Antibody Fv replacements against a Bradyrhizobium ribonucleotide reductase

The starting design is an antibody Fv modelled against a sequence from the Bradyrhizobium ribonucleoside-diphosphate reductase alpha chain. Every structure and binding outcome here is a computer prediction, not a measurement.

Target: MTRQRLPNKRLSIAFSFECEGFRYRATASRFADGRLAEIFLDTDKLDTPLQQNAETAAVLVSLLLQHGVDVGTIRHSIRGPIAIAIDLAEAP

Starting design: VH: QVQLQQSGAELVKPGASVKLSCKASGYTFTKSSINWVRQRPEQGLEWIGWIYPKSGKTQYNEKFKGKATLTTDTSSSTAYMQLSRLTSEDSAVYFCARTDPTLGLKYWGQGTLVTVSA VL: DIVMTQSPATLSVTPGDRVSLSCRASQSINGNVHWYQQKSHESPRLLIKYAYRLESGIPSRFSGSGSGSDFTLSINSVEPEDVGVYYCQNTEGIPYTFGAGTKLELK

Numbering is sequential along each chain. Binder residues carry VH or VL, and the rest belong to the target.

The Fv sits along a target strand. VH Pro101 makes a backbone-to-backbone hydrogen bond with Glu18, which VH Ser33 also bonds and VH Thr99 rests against. VH Leu103 covers Ser16 through Glu18, and VH Tyr52 lies on the loop at Glu20 and Gly21. VL Asn32 and VL Tyr50 bond to the Ser16 backbone, the tyrosine also leaning on Phe15. Farther out, VL Thr91 and VL Glu92 engage Arg23, and VL Arg53 reaches the helix at Leu88. This design is the first parent sequence, and only a mutant predicted to improve on its parent replaces it.

Mutant 1. With VH Pro101 to Arg and VL Arg53 to Ile, predicted affinity falls sharply. The old residues bond to the backbones of Glu18 and Leu88. The model cannot place this mutant reliably, so there are no new contacts to explain the loss, and neither replacement can be singled out.

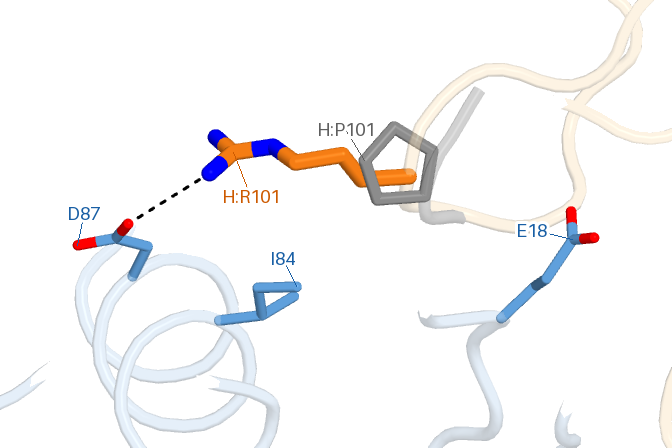
VH Pro101 to Arg, with the old side chain gray, the new one orange, and target Glu18, Ile84 and Asp87 blue. Throughout, dashed lines are the polar contacts of just the one model drawn; the description keeps to bonds found in a majority of the models.

Mutant 2. Given VL Tyr52 to Arg and VL Ile94 to Tyr, the model expects improved binding. VL position 52 has no lasting target contact in either form. VL Tyr94 lies against Arg23, where the isoleucine had no steady partner, and VL Asn30 now meets Ala14. An aromatic ring suits arginine's flat, charged group, a plausible source of the gain, though neither replacement is tested alone. Both enter the parent sequence.

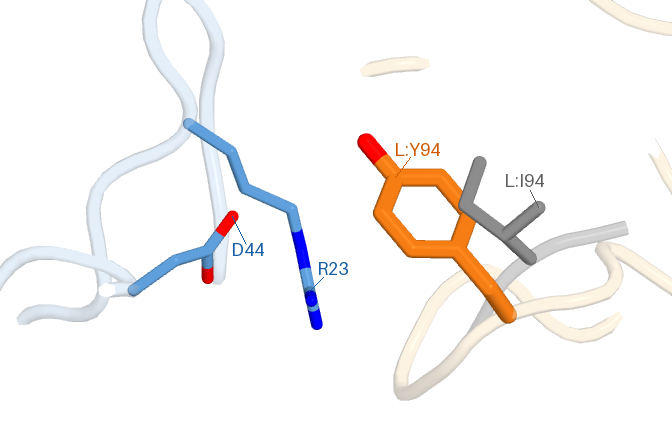
VL Ile94 to Tyr, with target Arg23 and Asp44.

Mutant 3. As a result of VL Tyr50 to Trp and VL Gly93 to Gln, much predicted affinity is lost. Tryptophan is bulkier than the tyrosine beside Phe15 and has no hydroxyl to offer the Ser16 backbone. Glutamine adds a side chain where glycine only grazes Arg23. Either could disturb the fit, but no dependable complex emerges to show how.

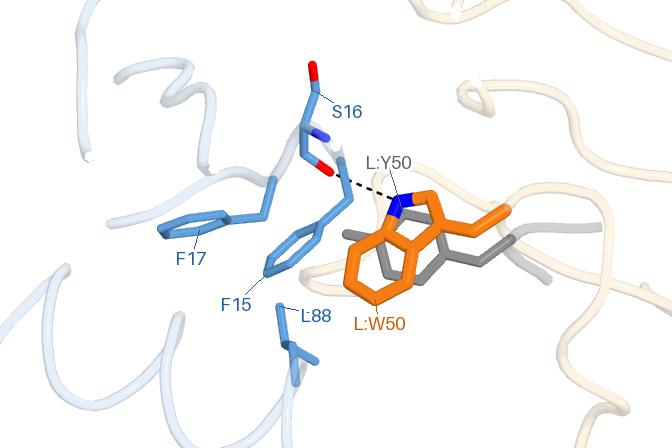
VL Tyr50 to Trp, with target Phe15, Ser16, Phe17 and Leu88.

Mutant 4. Versus the parent sequence, VL Tyr50 to Lys with VL Thr91 to Ala is predicted to bind far worse. In this parent the threonine only brushes Ser16 and Arg23, so losing the tyrosine's ring and hydroxyl seems the likelier cause. The mutant's placement is too uncertain to confirm that.

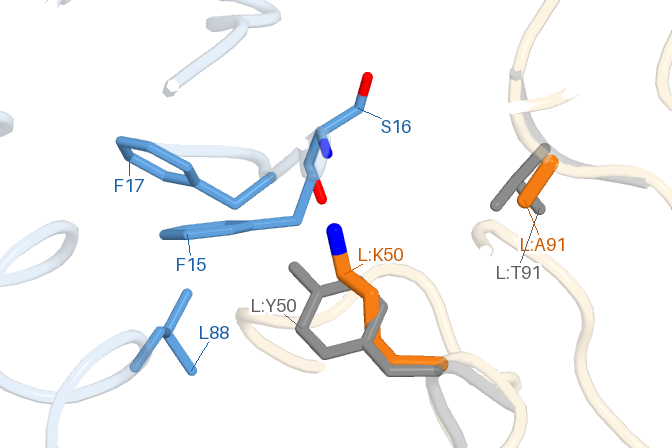
VL Tyr50 to Lys and VL Thr91 to Ala, overlaid on the earlier pose, with target Phe15, Ser16, Phe17 and Leu88.

Mutant 5. VH Ser32 to Ala, VH Tyr52 to Arg and VL Tyr50 to Asp, when placed in the parent sequence, shift modelled binding very unfavorably. The serine has little contact with Glu18, but both tyrosines lie against the target, one at Glu20 and Gly21, the other at Phe15. Exchanging both rings for charged groups may remove too much packing, although no reliable structure shows this.

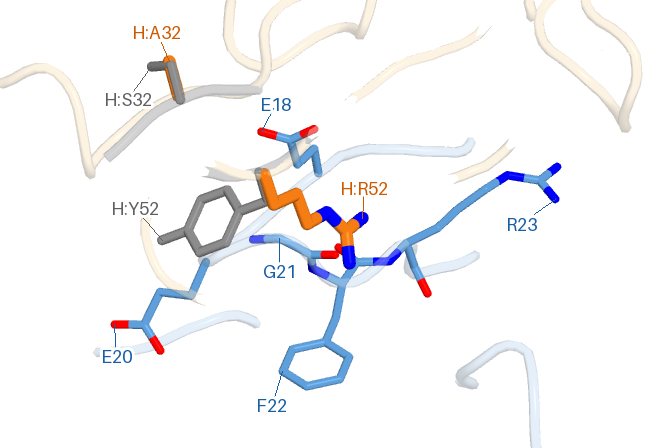
VH Tyr52 to Arg and VH Ser32 to Ala, overlaid on the earlier pose, with target Glu18, Glu20 and Gly21.

Mutant 6. Judged against the parent sequence, the VL Asn32 to Asp mutant has a firmer predicted hold. Aspartate keeps the bond to the Ser16 backbone, adds one to its side chain, and settles against Phe15 and Ser16. A carboxylate is a good acceptor for a serine hydroxyl, which probably explains a gain with so little change in size. The replacement is carried forward.

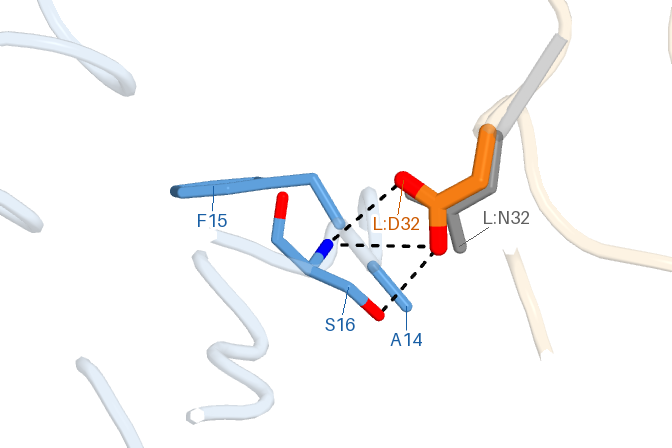
VL Asn32 to Asp, with target Ala14, Phe15 and Ser16.

Mutant 7. With VL Gly31 to Arg, VL Tyr50 to Ile and VL Glu92 to Ala, affinity is expected to decrease greatly. VL Arg31 reaches Ile13, where glycine only skimmed Ala14, and VL Ala92 keeps its backbone bond to Arg23. VL Ile50, however, loses both Phe15 and Ser16. The short, branched side chain is the main suspect, since every mutant lacking this tyrosine has fared badly, though always alongside other replacements.

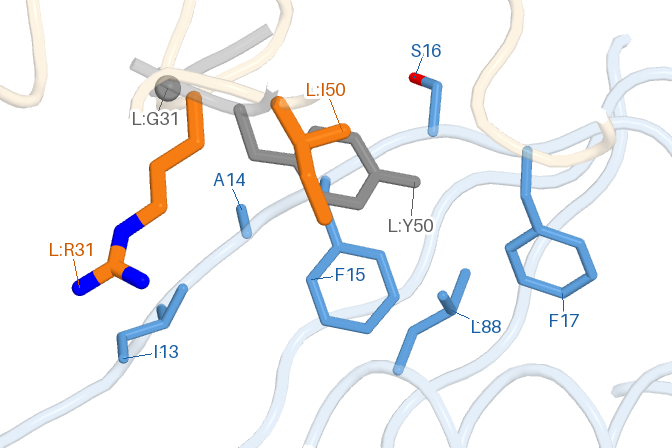
VL Tyr50 to Ile and VL Gly31 to Arg, with target Ile13 through Phe17 and Leu88.

Mutant 8. Given VH Pro101 to Arg alone, the model expects diminished binding. Arginine preserves the backbone bond with Glu18, lies on Ile84 and forms a salt bridge with Asp87, but it also approaches the positive Arg75. In this parent, that repulsion or the loss of proline's rigidity may outweigh the added contacts.

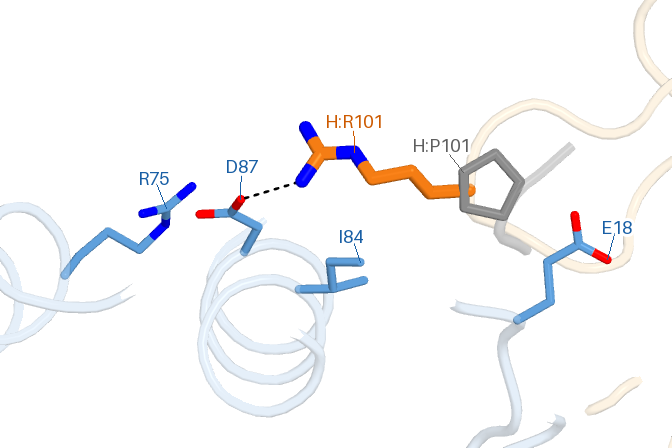
VH Pro101 to Arg, with target Glu18, Arg75, Ile84 and Asp87.

Mutant 9. As a result of VH Asp100 to Tyr, VH Pro101 to Arg and VL Gly31 to Leu, predicted affinity is gained. VH Arg101 makes the same contacts as in mutant 8, so its companions presumably make the difference. VH Tyr100 bonds through its backbone to Glu18, whereas the aspartate had no steady contact, and removing a negative charge near that glutamate may help. VL Leu31 rests on Ile13 and pairs its backbone with Ala14, extending the grip along the strand. Elsewhere, VH Thr99 gains a hydrogen bond to Glu18, VH Tyr52 gains one to Glu20, and VH Lys54 forms a salt bridge with Glu20, while VH Ser33 loses its backbone bond to Glu18. The credit cannot be divided, and all three replacements enter the parent sequence.

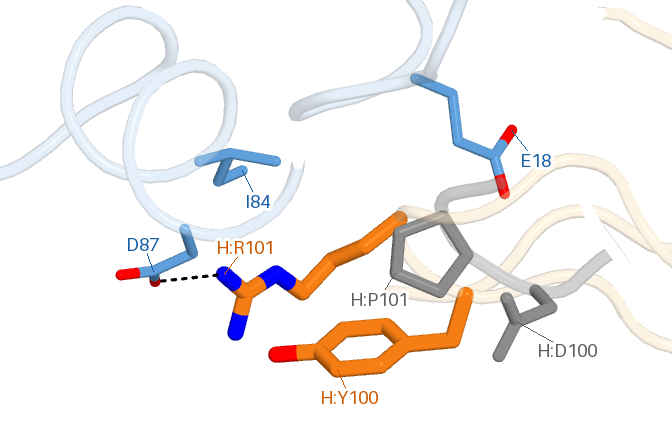
VH Pro101 to Arg and VH Asp100 to Tyr, with target Glu18, Ile84 and Asp87.

Mutant 10. Versus the parent sequence, the combination of VH Arg101 to Tyr, VL Arg52 to Tyr and VL Arg53 to Ile is predicted to bind about equally well. VH Tyr101 keeps the Glu18 backbone bond and touches Cys19 and Ile84, shedding both the Asp87 attraction and the Arg75 repulsion. VL Tyr52 only skirts the target's C-terminal end, and VL Ile53 trades the Leu88 bond for contact with Ala91. Polar contacts to Glu20 disappear while VL Tyr96 bonds to Arg23. Gains and losses may cancel, and the parent stays.

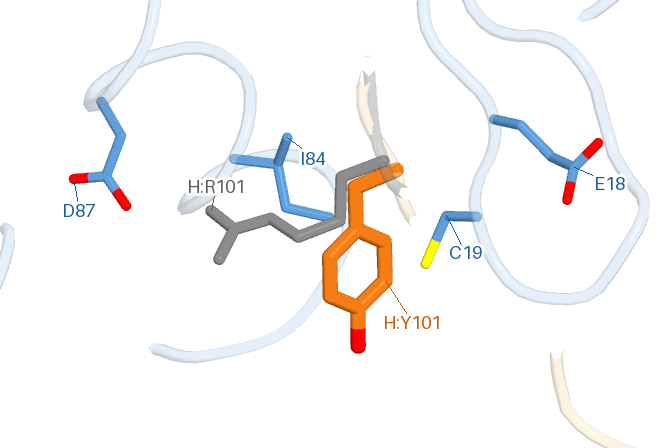
VH Arg101 to Tyr, with target Glu18, Cys19, Ile84 and Asp87.

Mutant 11. VH Arg101 to Asp, when placed in the parent sequence, shifts computed binding strongly for the worse. The Glu18 backbone bond and Asp87 salt bridge vanish, leaving only glancing contact with Ile84 and Leu88. VH Thr99 and VH Tyr100 also lose their bonds to Glu18. A carboxylate here is probably repelled by Glu18 and Asp87, unseating the loop.

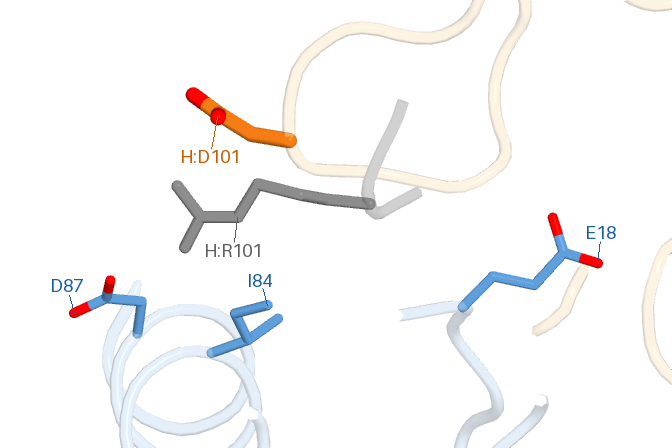
VH Arg101 to Asp, with target Glu18, Ile84 and Asp87.

Mutant 12. Judged against the parent sequence, the mutant with VL Ile29 to Val and VL Val33 to Phe has a predicted hold neither clearly firmer nor looser. Neither position steadily engages the target before or after, which fits the result. Neither replacement is kept.

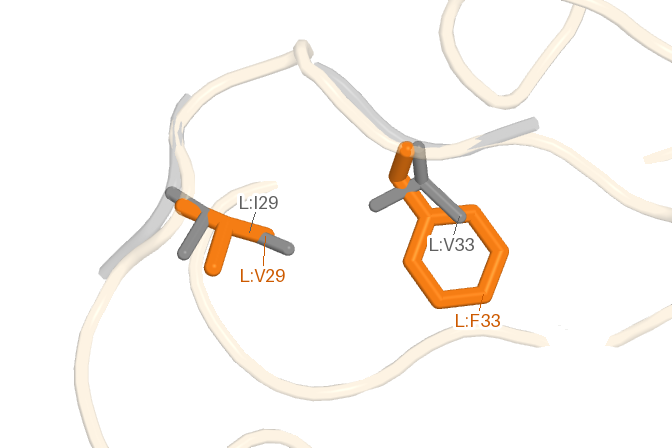
VL Ile29 to Val and VL Val33 to Phe, with no target residue near enough to draw.

Mutant 13. With VL Glu92 to Asn, predicted affinity stays roughly put. The bond to Arg23 comes from the binder's backbone and survives, as it did with alanine, so the negative charge appears dispensable. VH Thr102 picks up contact with Leu88 without evident benefit, and the parent stays.

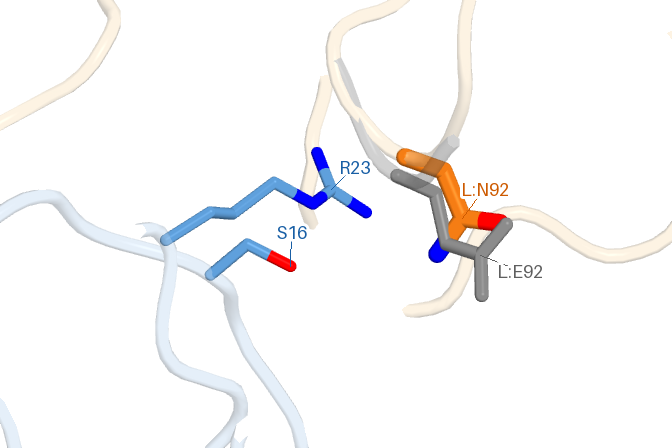
VL Glu92 to Asn, with target Ser16 and Arg23.

Mutant 14. Given VL Asn30 to Gly, VL Val33 to Phe and VL Arg53 to Ile, the model expects essentially unaltered binding. Glycine gives up most contact with Ala14, phenylalanine stays off the target, and isoleucine again exchanges Leu88 for Ala91. Among other shifts, VL Asp32 gains a salt bridge with Arg25 while VH Arg101 loses its own with Asp87. These changes may offset one another, and none of the replacements is kept.

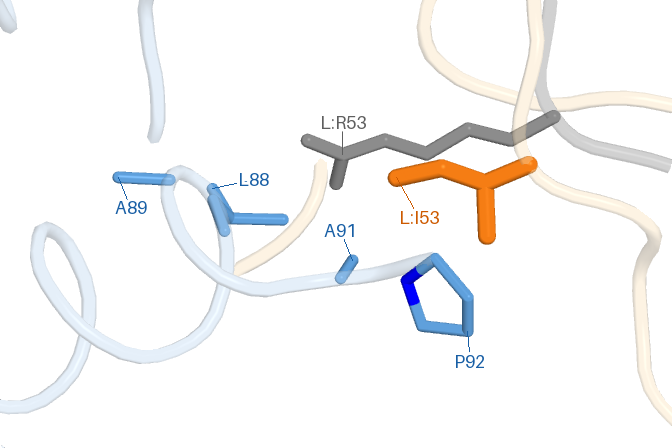
VL Arg53 to Ile, with target Leu88, Ala89, Ala91 and Pro92.

Mutant 15. As a result of VH Thr99 to Arg and VL Asp32 to Thr, a great deal of predicted affinity is lost. The old residues hydrogen-bond to Glu18 and Ser16, respectively. Arginine may be too long despite its complementary charge, and threonine lacks the carboxylate that suits Ser16. With no trustworthy placement of the mutant, both explanations remain conjecture.

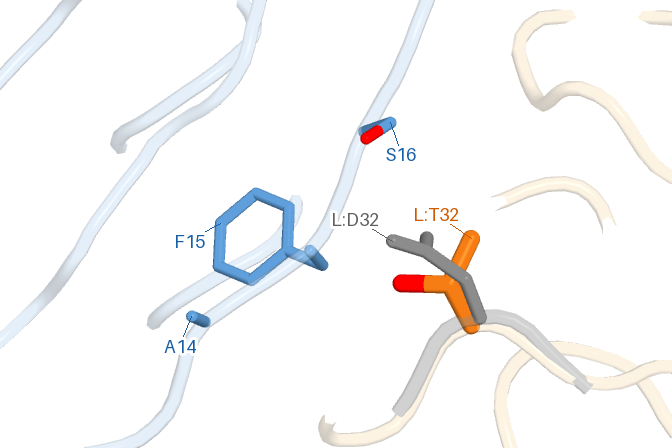
VL Asp32 to Thr, overlaid on the earlier pose, with target Ala14, Phe15 and Ser16.

Mutant 16. Versus the parent sequence, VH Ser33 to Tyr with VH Arg101 to Asp is predicted to bind much worse. VH Tyr33 swaps serine's Glu18 bond for packing on Glu18 and Gly21 and bonds to the Cys19 and Gly21 backbones. VH Trp50 and VL Tyr94 also reach Glu18. Yet VH positions 99 to 101 lose their Glu18 bonds, as in mutant 11, and the new contacts apparently cannot compensate for the aspartate.

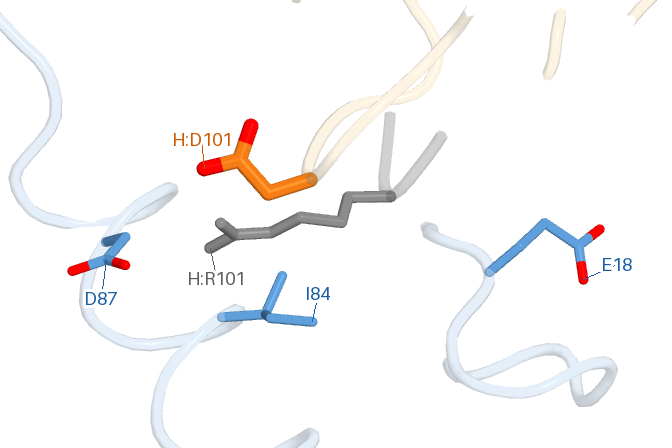
VH Arg101 to Asp, with target Glu18, Ile84 and Asp87.

Mutant 17. VL Arg53 to Ile, when placed alone in the parent sequence, leaves predicted binding about where it was. Nonpolar contact with Ala91 replaces the Leu88 backbone bond. VL Tyr50 meets Leu88 and VL Tyr96 bonds to Arg23, while VH Tyr100 loses its Glu18 bond. This edge of the site seems to accept either chemistry, and the parent stays.

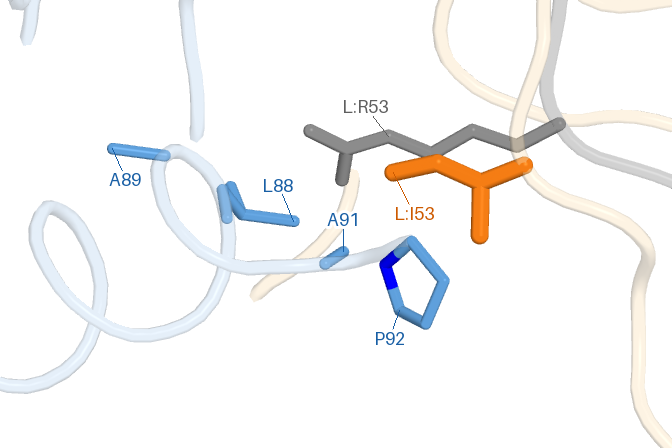
VL Arg53 to Ile, with target Leu88, Ala89, Ala91 and Pro92.

The best design is mutant 9, which differs from the start by VH Tyr100 and Arg101 and by VL Leu31, Asp32, Arg52 and Tyr94. Its predicted binding is far better than the starting design's, with moderate confidence in the modelled interface.

Final design: VH: QVQLQQSGAELVKPGASVKLSCKASGYTFTKSSINWVRQRPEQGLEWIGWIYPKSGKTQYNEKFKGKATLTTDTSSSTAYMQLSRLTSEDSAVYFCARTYRTLGLKYWGQGTLVTVSA VL: DIVMTQSPATLSVTPGDRVSLSCRASQSINLDVHWYQQKSHESPRLLIKYARRLESGIPSRFSGSGSGSDFTLSINSVEPEDVGVYYCQNTEGYPYTFGAGTKLELK

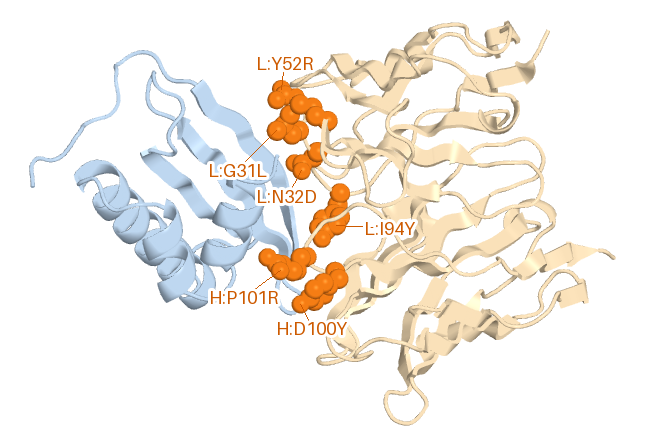
The final complex, with the target pale blue, the binder pale orange and side chains that differ from the start as orange spheres.

The predictions favor a binder that follows the target strand from Ile13 to Glu18 and hydrogen-bonds to its backbone. At Phe15 and Ser16, they favor VL Asp32, the only improvement isolated to one replacement, and the ring and hydroxyl of VL Tyr50. Around Glu18, the best model uses small hydroxyl residues at VH 33 and 99, a backbone bond from VH 101 and nonpolar cover from VH Leu103. Tyrosines at VH 52 and VL 94 meet the Glu20 loop and Arg23. VL Leu31, VH Tyr100 and VH Arg101 are favored as a set, since that arginine alone lowers predicted binding.

VL 29, 33, 53 and 92 tolerate the alternatives tried in the final parent. The clearest thing to avoid is aspartate at VH 101, near Glu18 and Asp87. On the evidence of combined replacements, the predictions also disfavor giving up VL Tyr50, or pairing a bulky VH 99 with loss of VL Asp32.